Q: The target is a translation elongation factor-like protein, or possibly one domain of it: MANKKIGTITHFFDRISVGIIKLDGKLKVGDKVRIQGGTTNFEQEISEIQFEHESIPEGKKSQEVGVKVIERVREGDIVYIL

The starting binder is an antibody Fv: VH: EVQLVESGGGLIQPGGSLRLSCAASGFTFSSYEMSWVRQAPGKGLEWVSVITTEGNILYADSVKGRFTISRDNSKNTLYLQMSSLRAEDTAVYYCAREFLNVFAYWGQGTMVTVSS VL: DIQMTQSPFTLSASVGDRVTITCRASQSISKYLNWYQQKPGKAPKLLIYAASKLDSGVPSRFSGSESGTDFTLTISSLQPEDFATYYCQQSYDDYHTFGQGTKVEIK

Predicted starting complex, target first:
């Protein structure tokens, strides 16, 4: 099954290990994703999504959301829903 | 609602030590980064230190080696242990809850005066 | 080492005036620029984050914009309660650098 792109990494907050994703589609707490780029390739489950100072259960297209990532990500890395 | 209440400020001589506390309520304390931000009288704001939910710490260069930030999640309390205090440490010290390095909620501050 | 240069340091204005405060970053910080208001004897209050997004409960007369490394806070029609000191702060990295502040005073 082809993986669907749901967003792009636009920033990484190093000390807190939070990646910012500009969403092209819905992302829900509990979803599994693959984050992939030139030096980046890993999979994880999304345990929390932050938007505008609040944890939210689901991020929507066009939002920029914060998610805790298990490895360093870089601007331009692509996020795929699994 | 989110509340942050600082305490422990006072007058201390140069070279002395002081411990600040910040009591938090109205949110899940263990889920948020917490910072100290200070303001010398008549001056601007200066970030001092941050502690993450997982215990990672960063200090401003001006306080590194002299100040220790810590948290006790069981007591919903943030601490700043200050030592080797200098006159330039004189300031109101604010506790702040962070959102992605943004200071969304602030306490009322506690005054530290370092004077001979 | 990101530096934030804020101007002017002091601004005299009358109720009803349009007020503009500028903050310049020493390097690109994307949209990770925030504005705070502080009244005498009070803690700072977040007004705007991510350059242009109003925090909850902030009046719509406040707005933020960016152009490259220049960021602007605008108050479209100054009110009596807006006489205060305003700070910009970068949230791009973990050093949380503030600008020097702009005091808005009654003319």
């Amino acid at each position: 099954m082809a993986n669907k792109k749901i967003g792009t990494i636009t920033h990484f907050f190093d000390r807190i290990s939070v990646g910012i994703i500009k969403l092209d589609g819905k992302l829900k707490v509990g979803d599994k994703v693959r984050i992939q780029g030139g030096t980046t390739n890993f999979e994880q489950e999304i345990s929390e999504i932050q938007f505008e100072h609040e944890s939210i259960p689901e991020g929507k297209k066009s939002q920029e959301v914060g998610v805790k990532v298990i490895e360093r990500v870089r601007e331009g890395d692509i996020v795929y829903i699994l | 609602e989110v509340q942050l209440v600082e305490s422990g400020g006072g007058l201390i001589q140069p070279g002395g030590s002081l411990r600040l506390s910040c009591a938090a309520s109205g949110f899940t304390f263990s889920s948020y980064e917490m910072s100290w931000v200070r303001q010398a009288p008549g001056k601007g704001l200066e970030w001092v230190s941050v502690i993450t939910t997982e215990g990672n710490i960063l200090y401003a260069d001006s306080v590194k080696g002299r100040f220790t930030i810590s948290r006790d999640n069981s007591k919903n309390t943030l601490y700043l242990q200050m030592s080797s205090l200098r006159a330039e440490d004189t300031a109101v010290y604010y506790c702040a809850r962070e959102f992605l390095n943004v200071f969304a909620y602030w306490g009322q501050g506690t005054m530290v005066t370092v004077s001979s | 080492d990101i530096q934030m240069t804020q101007s002017p340091f002091t601004l005299s204005a009358s109720v009803g005036d349009r007020v503009t405060i500028t903050c310049r970053a020493s390097q690109s910080i994307s949209k990770y620029l925030n504005w705070y208001q502080q009244k005498p004897g009070k803690a700072p209050k977040l007004l705007i984050y991510a350059a242009s997004k109003l925090d909850s409960g902030v009046p719509s007369r406040f707005s933020g914009s960016e152009s490259g490394t220049d960021f602007t806070l605008t108050i479209s029609s100054l009110q009596p309660e807006d006489f205060a000191t305003y700070y910009c702060q970068q949230s791009y990295d973990d050093y949380h650098t503030f600008g020097q502040g702009t005091k808005v005073e009654i003319k």

Where do they meet?

A: The target presents His11, Phe13, Val18, Ile20, Glu64 and Lys68 on strands, and Asp14, Arg15, Ile16, Gln50, Glu52 and His53 in loops. All structures and binding outcomes here are computed, not measured. HC and LC mark the binder's heavy and light chains, each numbered sequentially, and unmarked residues are the target's. Each trial is compared with the parent sequence, the best design so far.

Q: HC Glu54 in CDR-H2 forms a salt bridge with Lys68. Is predicted binding stronger or weaker with HC E54A?

A: About equal, so the parent sequence stays. Alanine makes no lasting contact, suggesting that the bridge contributes little.

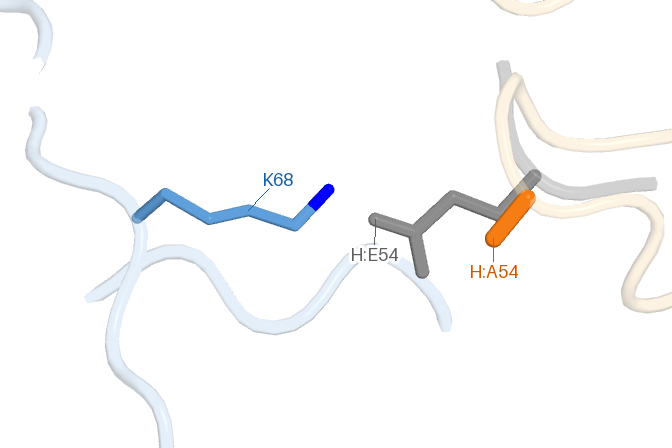
HC E54A is shown near Lys68, with the old side chain gray, the new one orange and target residues blue. These views use one predicted model apiece and draw its polar contacts as dashes; some don't hold up in repeat predictions, and the text doesn't count them.

Q: Besides that bridge, HC Phe99 in CDR-H3 rests against Glu52 and His53, and LC Asp94 in CDR-L3 holds Arg15 by charge and a backbone hydrogen bond. Would HC E54G + HC F99D + LC D94S help or hurt?

A: Hurt, the prediction says, and no reliable pose emerges. An aspartate near Glu52 might be repelled, but the replacements cannot be judged separately.

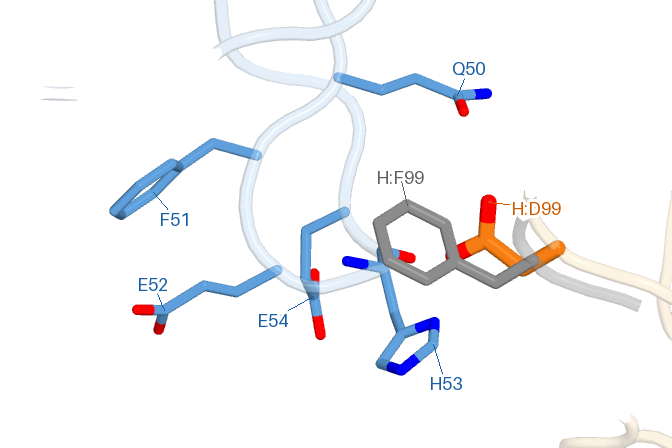
HC F99D is shown with Gln50, Glu52 and His53.

Q: Framework residue LC Tyr49 lies against His53, while LC Tyr92 touches His11 and makes a backbone hydrogen bond to it. Would LC Y49T + LC Y92L be worth keeping?

A: No, predicted binding declines. The pose is uncertain, though losing aromatic rings beside both histidines is a plausible cause.

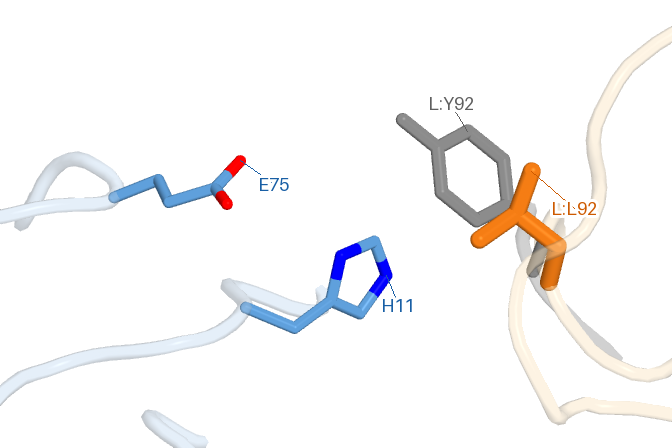
LC Y92L is shown with His11 and Glu75.

Q: LC Tyr32 in CDR-L1 covers His11 and Phe13. With LC Tyr49 by His53 changing too, how does LC Y32K + LC Y49R affect recognition?

A: Predicted recognition suffers badly, with no dependable pose. Flexible, charged chains are probably poor substitutes for flat rings against these aromatic residues.

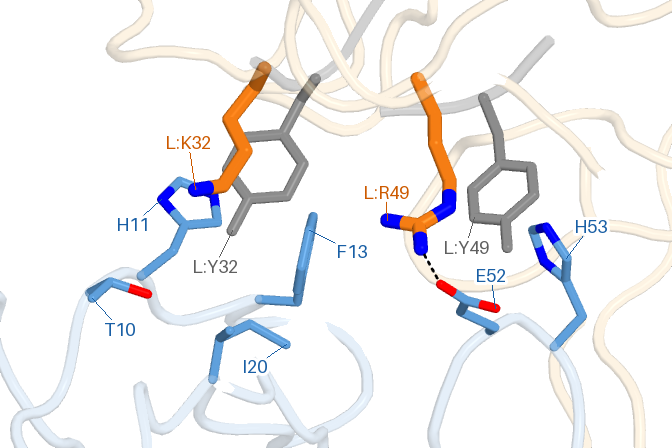
LC Y32K + LC Y49R is shown with His11, Phe13, Glu52 and His53.

Q: HC Leu100 in CDR-H3 nestles against Phe13 and Val18. Stronger or weaker with HC L100V?

A: Weaker, as modelled. The pose is unresolved, but valine is shorter and branches nearer the backbone, so it may fall short of this hydrophobic patch.

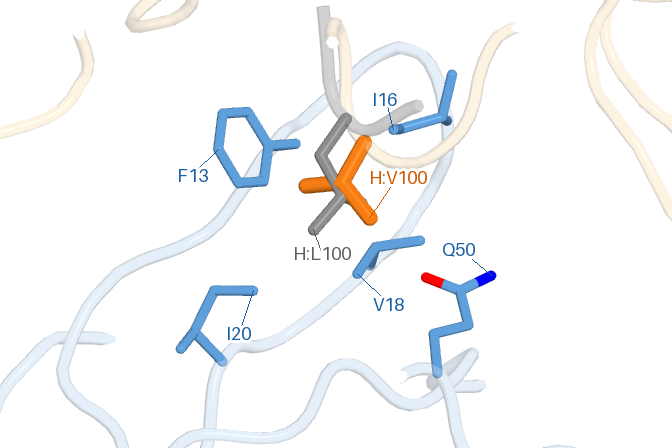
HC L100V is shown with Phe13, Ile16, Val18 and Ile20.

Q: HC Arg97, at the base of CDR-H3, has no stable target contact. Would HC R97Y help or hurt?

A: Neither, really, in the prediction. Tyrosine does not engage the target either, and arginine stays.

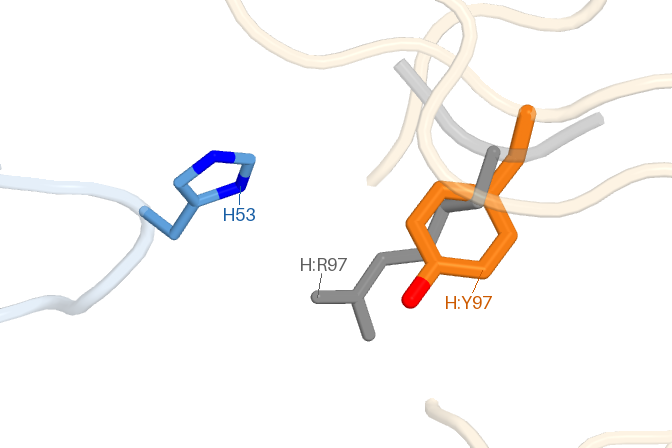
HC R97Y is shown with His53.

Q: HC Asn101 in CDR-H3 only grazes Phe13. Would HC N101Q be worth adopting?

A: Yes, predicted binding improves, making this the parent sequence. Glutamine lies against Phe13 and Arg15, probably thanks to its extra methylene. Elsewhere, HC Thr53 gains a hydrogen bond to Lys68 and HC Arg97 one to the His53 backbone, while HC Leu100 leaves Phe13 and LC Lys53 loses its salt bridge to Glu52.

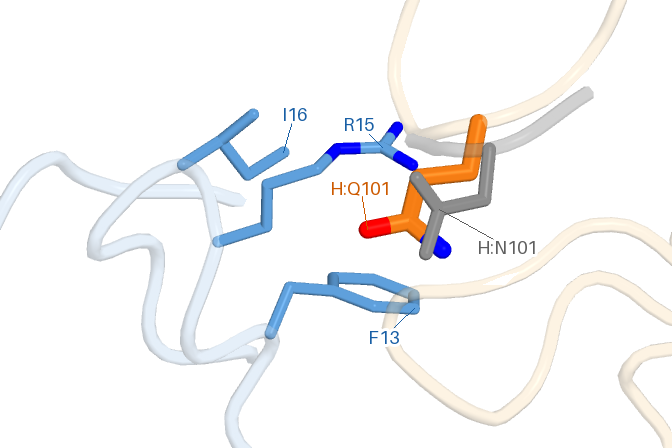
HC N101Q is shown with Phe13, Arg15 and Ile16.

Q: In CDR-H2, HC Thr53 now bonds to Lys68, and HC Asn56 brushes Arg15. What does HC T53V + HC N56K do to recognition?

A: Predicted recognition improves, and both are carried forward. Valine gives up the hydrogen bond and lysine only skims Arg15, so the contacts do not explain the gain.

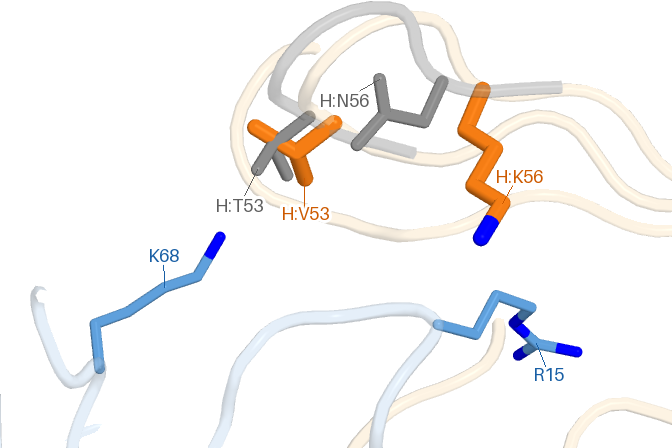
HC T53V + HC N56K is shown with Arg15 and Lys68.

Q: HC Phe99 now touches Gln50, His53 and the target's Glu54. HC Ala104 meets His53, and LC His96 in CDR-L3 hydrogen-bonds to Arg15. Stronger or weaker with HC F99N + HC A104L + LC H96P?

A: Stronger in the prediction, and all three enter the parent sequence. Asparagine hydrogen-bonds to Gln50 and His53, leucine keeps the His53 contact, and proline hardly reaches Arg15. HC Leu100 settles against Phe13 and Val18 again. A neutral amide may suit this polar loop, though no replacement earns the credit alone.

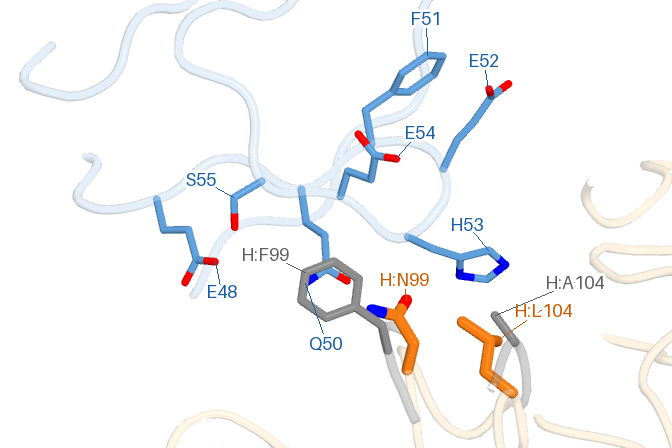
HC F99N + HC A104L is shown with Gln50, Glu52 and His53.

Q: HC Val50 and HC Leu58 flank Arg15, which LC Pro96 just brushes. Would HC V50T + HC L58T + LC P96A help or hurt?

A: Hurt considerably, by prediction. Both threonines touch Arg15, HC Thr50 with a hydrogen bond, and HC Lys56 pairs with Asp14. However, alanine makes no contact, HC Gln101 loses a hydrogen bond to Arg15, and HC Leu104 leaves His53. Arginine's long side chain may need nonpolar neighbours more than another hydroxyl.

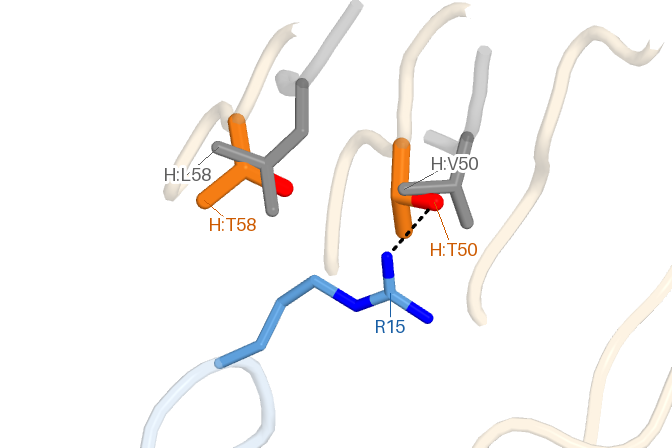
HC V50T + HC L58T is shown with Arg15.

Q: HC Thr52 touches Ile16, and LC Lys31 pairs with Glu64. LC Asp94 hydrogen-bonds to Arg15 but sits near the like-charged Asp14, and LC Pro96 grazes Arg15. Would HC T52W + LC K31L + LC D94I + LC P96E be worth keeping?

A: No, predicted binding falls steeply, without a trustworthy pose. Crowding by tryptophan or the loss of polar partners could be responsible.

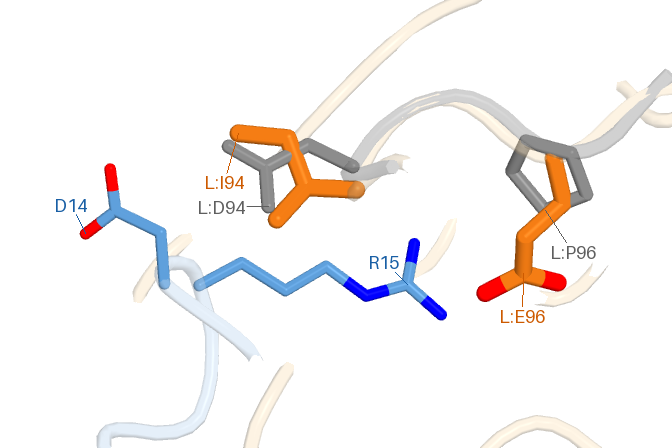
LC D94I + LC P96E is shown with Asp14 and Arg15, the variant laid onto the parent sequence's pose.

Q: HC Leu100 sits on Phe13 and Val18, and LC Tyr32 on His11 and Phe13. How does HC L100Y + LC Y32H affect recognition?

A: Predicted recognition suffers. The new tyrosine spreads further, reaching Ile16, Ile20, Gln50 and Gly66, while histidine keeps His11 but loses Phe13. Broader contact need not mean a better fit, although either replacement could be the cause.

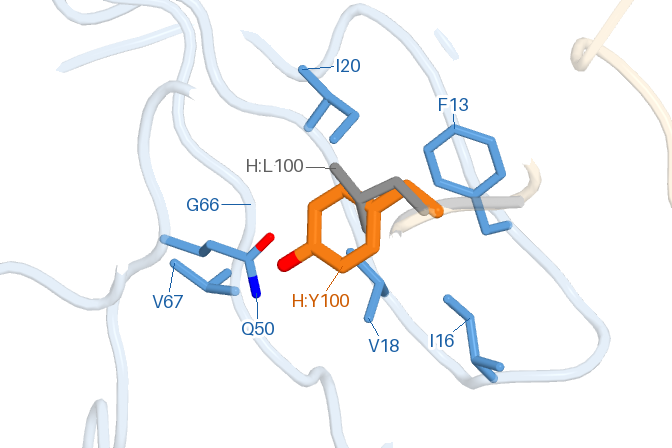
HC L100Y is shown with Phe13, Ile16, Val18, Ile20 and Gln50.

Q: HC Gln101 touches Phe13 and bonds to Arg15, while LC Asp55 in CDR-L2 has no regular partner. LC Asp94 still holds Arg15 near Asp14, and LC Pro96 skims Arg15. Stronger or weaker with HC Q101Y + LC D55E + LC D94S + LC P96E?

A: Stronger, as computed, and this becomes the parent sequence. Tyrosine lies across Phe13, Arg15 and Ile16 and hydrogen-bonds to the backbone of Asp14 and Arg15. LC Glu55 bonds to His53. Serine keeps a backbone bond to Arg15 without a charge beside Asp14, while LC Glu96 and HC Glu33 form salt bridges with Arg15. Moving the acid from LC 94 to LC 96 may help, but both replacements also appear in losing trials, so context seems to matter.

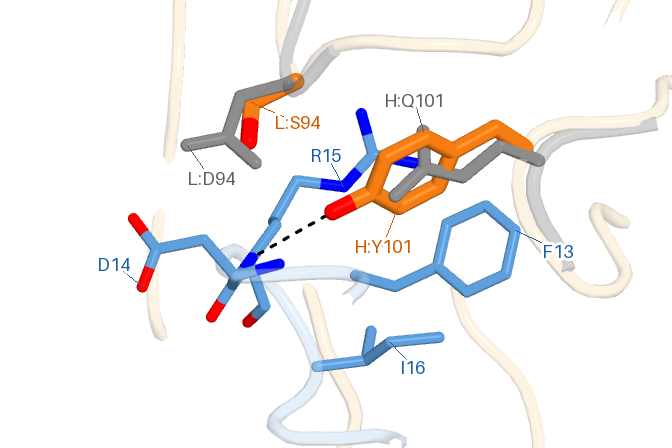
HC Q101Y + LC D94S is shown with Phe13, Asp14, Arg15 and Ile16.

Q: HC Tyr101 now spans Phe13 to Ile16, and HC Leu104 touches His53. LC Tyr92 and LC Ser94 make backbone bonds to His11 and Arg15, respectively. Would HC Y101G + HC L104I + LC Y92T + LC S94N help or hurt?

A: Hurt greatly, the prediction says. Glycine scarcely meets the loop, threonine loses the His11 bond, and HC Glu33 switches from Arg15 to Lys68. Isoleucine still touches His53, and asparagine bonds to the Arg15 backbone. Removing the two tyrosines is a likely, though unproven, cause.

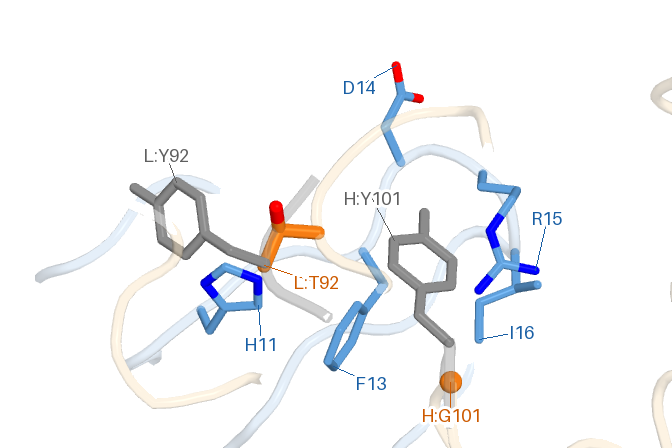
HC Y101G + LC Y92T is shown with His11, Phe13, Arg15 and Ile16.

Q: HC Glu54 pairs with Lys68, HC Tyr101 grips the Arg15 loop, and LC Tyr49 rests on His53. Would HC E54F + HC Y101H + LC Y49E be worth adopting?

A: No, predicted binding declines. Phenylalanine leans on Lys68. Histidine retains Phe13 and Arg15 but loses Ile16 and the backbone bonds, perhaps through shorter reach. LC Glu49 hydrogen-bonds to His53 as LC Glu55 lets go, apparently a mere exchange.

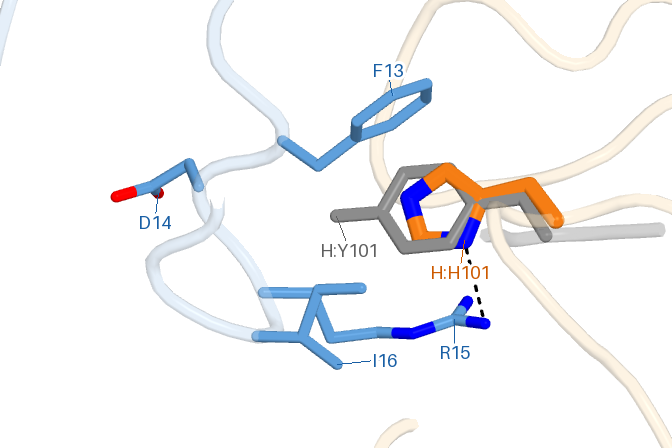
HC Y101H is shown with Phe13, Asp14, Arg15 and Ile16.

Q: Which design is best overall?

A: The current parent sequence, predicted to bind far better than the start, with a confidently modelled interface: VH: EVQLVESGGGLIQPGGSLRLSCAASGFTFSSYEMSWVRQAPGKGLEWVSVITVEGKILYADSVKGRFTISRDNSKNTLYLQMSSLRAEDTAVYYCARENLYVFLYWGQGTMVTVSS VL: DIQMTQSPFTLSASVGDRVTITCRASQSISKYLNWYQQKPGKAPKLLIYAASKLESGVPSRFSGSESGTDFTLTISSLQPEDFATYYCQQSYDSYETFGQGTKVEIK

It carries HC T53V + HC N56K + HC F99N + HC N101Y + HC A104L and LC D55E + LC D94S + LC H96E.

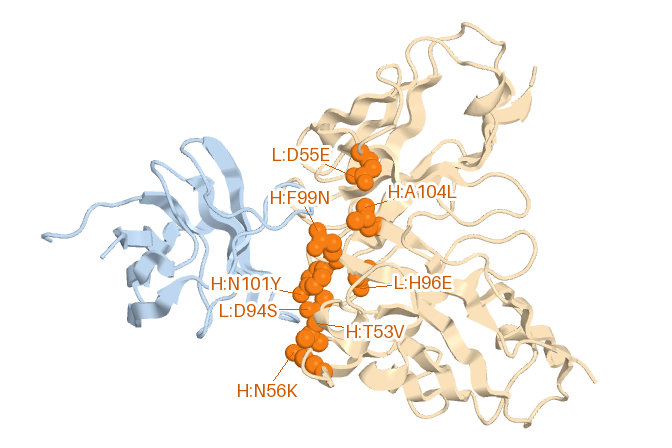
The final complex is shown with the target pale blue, the binder pale orange and side chains differing from the start as orange spheres.

Q: What does this target want from a binder?

A: The predictions favor enclosing Arg15 with acids at HC 33, HC 98 and LC 96, nonpolar neighbours at HC 50 and HC 58, and neutral serine at LC 94, near Asp14. They favor reach at HC 101, where glutamine beats asparagine and the best design has tyrosine, and leucine at HC 100 against Phe13 and Val18. Tyrosines at LC 32 and LC 92 cover His11, while His53 is met by LC Tyr49, HC Leu104 and hydrogen bonds from HC Asn99 and LC Glu55. The salt bridge to Lys68 appears dispensable.

The predictions argue against shortening HC Leu100, shrinking HC Tyr101, putting threonines at HC 50 and HC 58, or replacing those LC tyrosines. Only the first is tested alone, so the others are warnings drawn from combinations.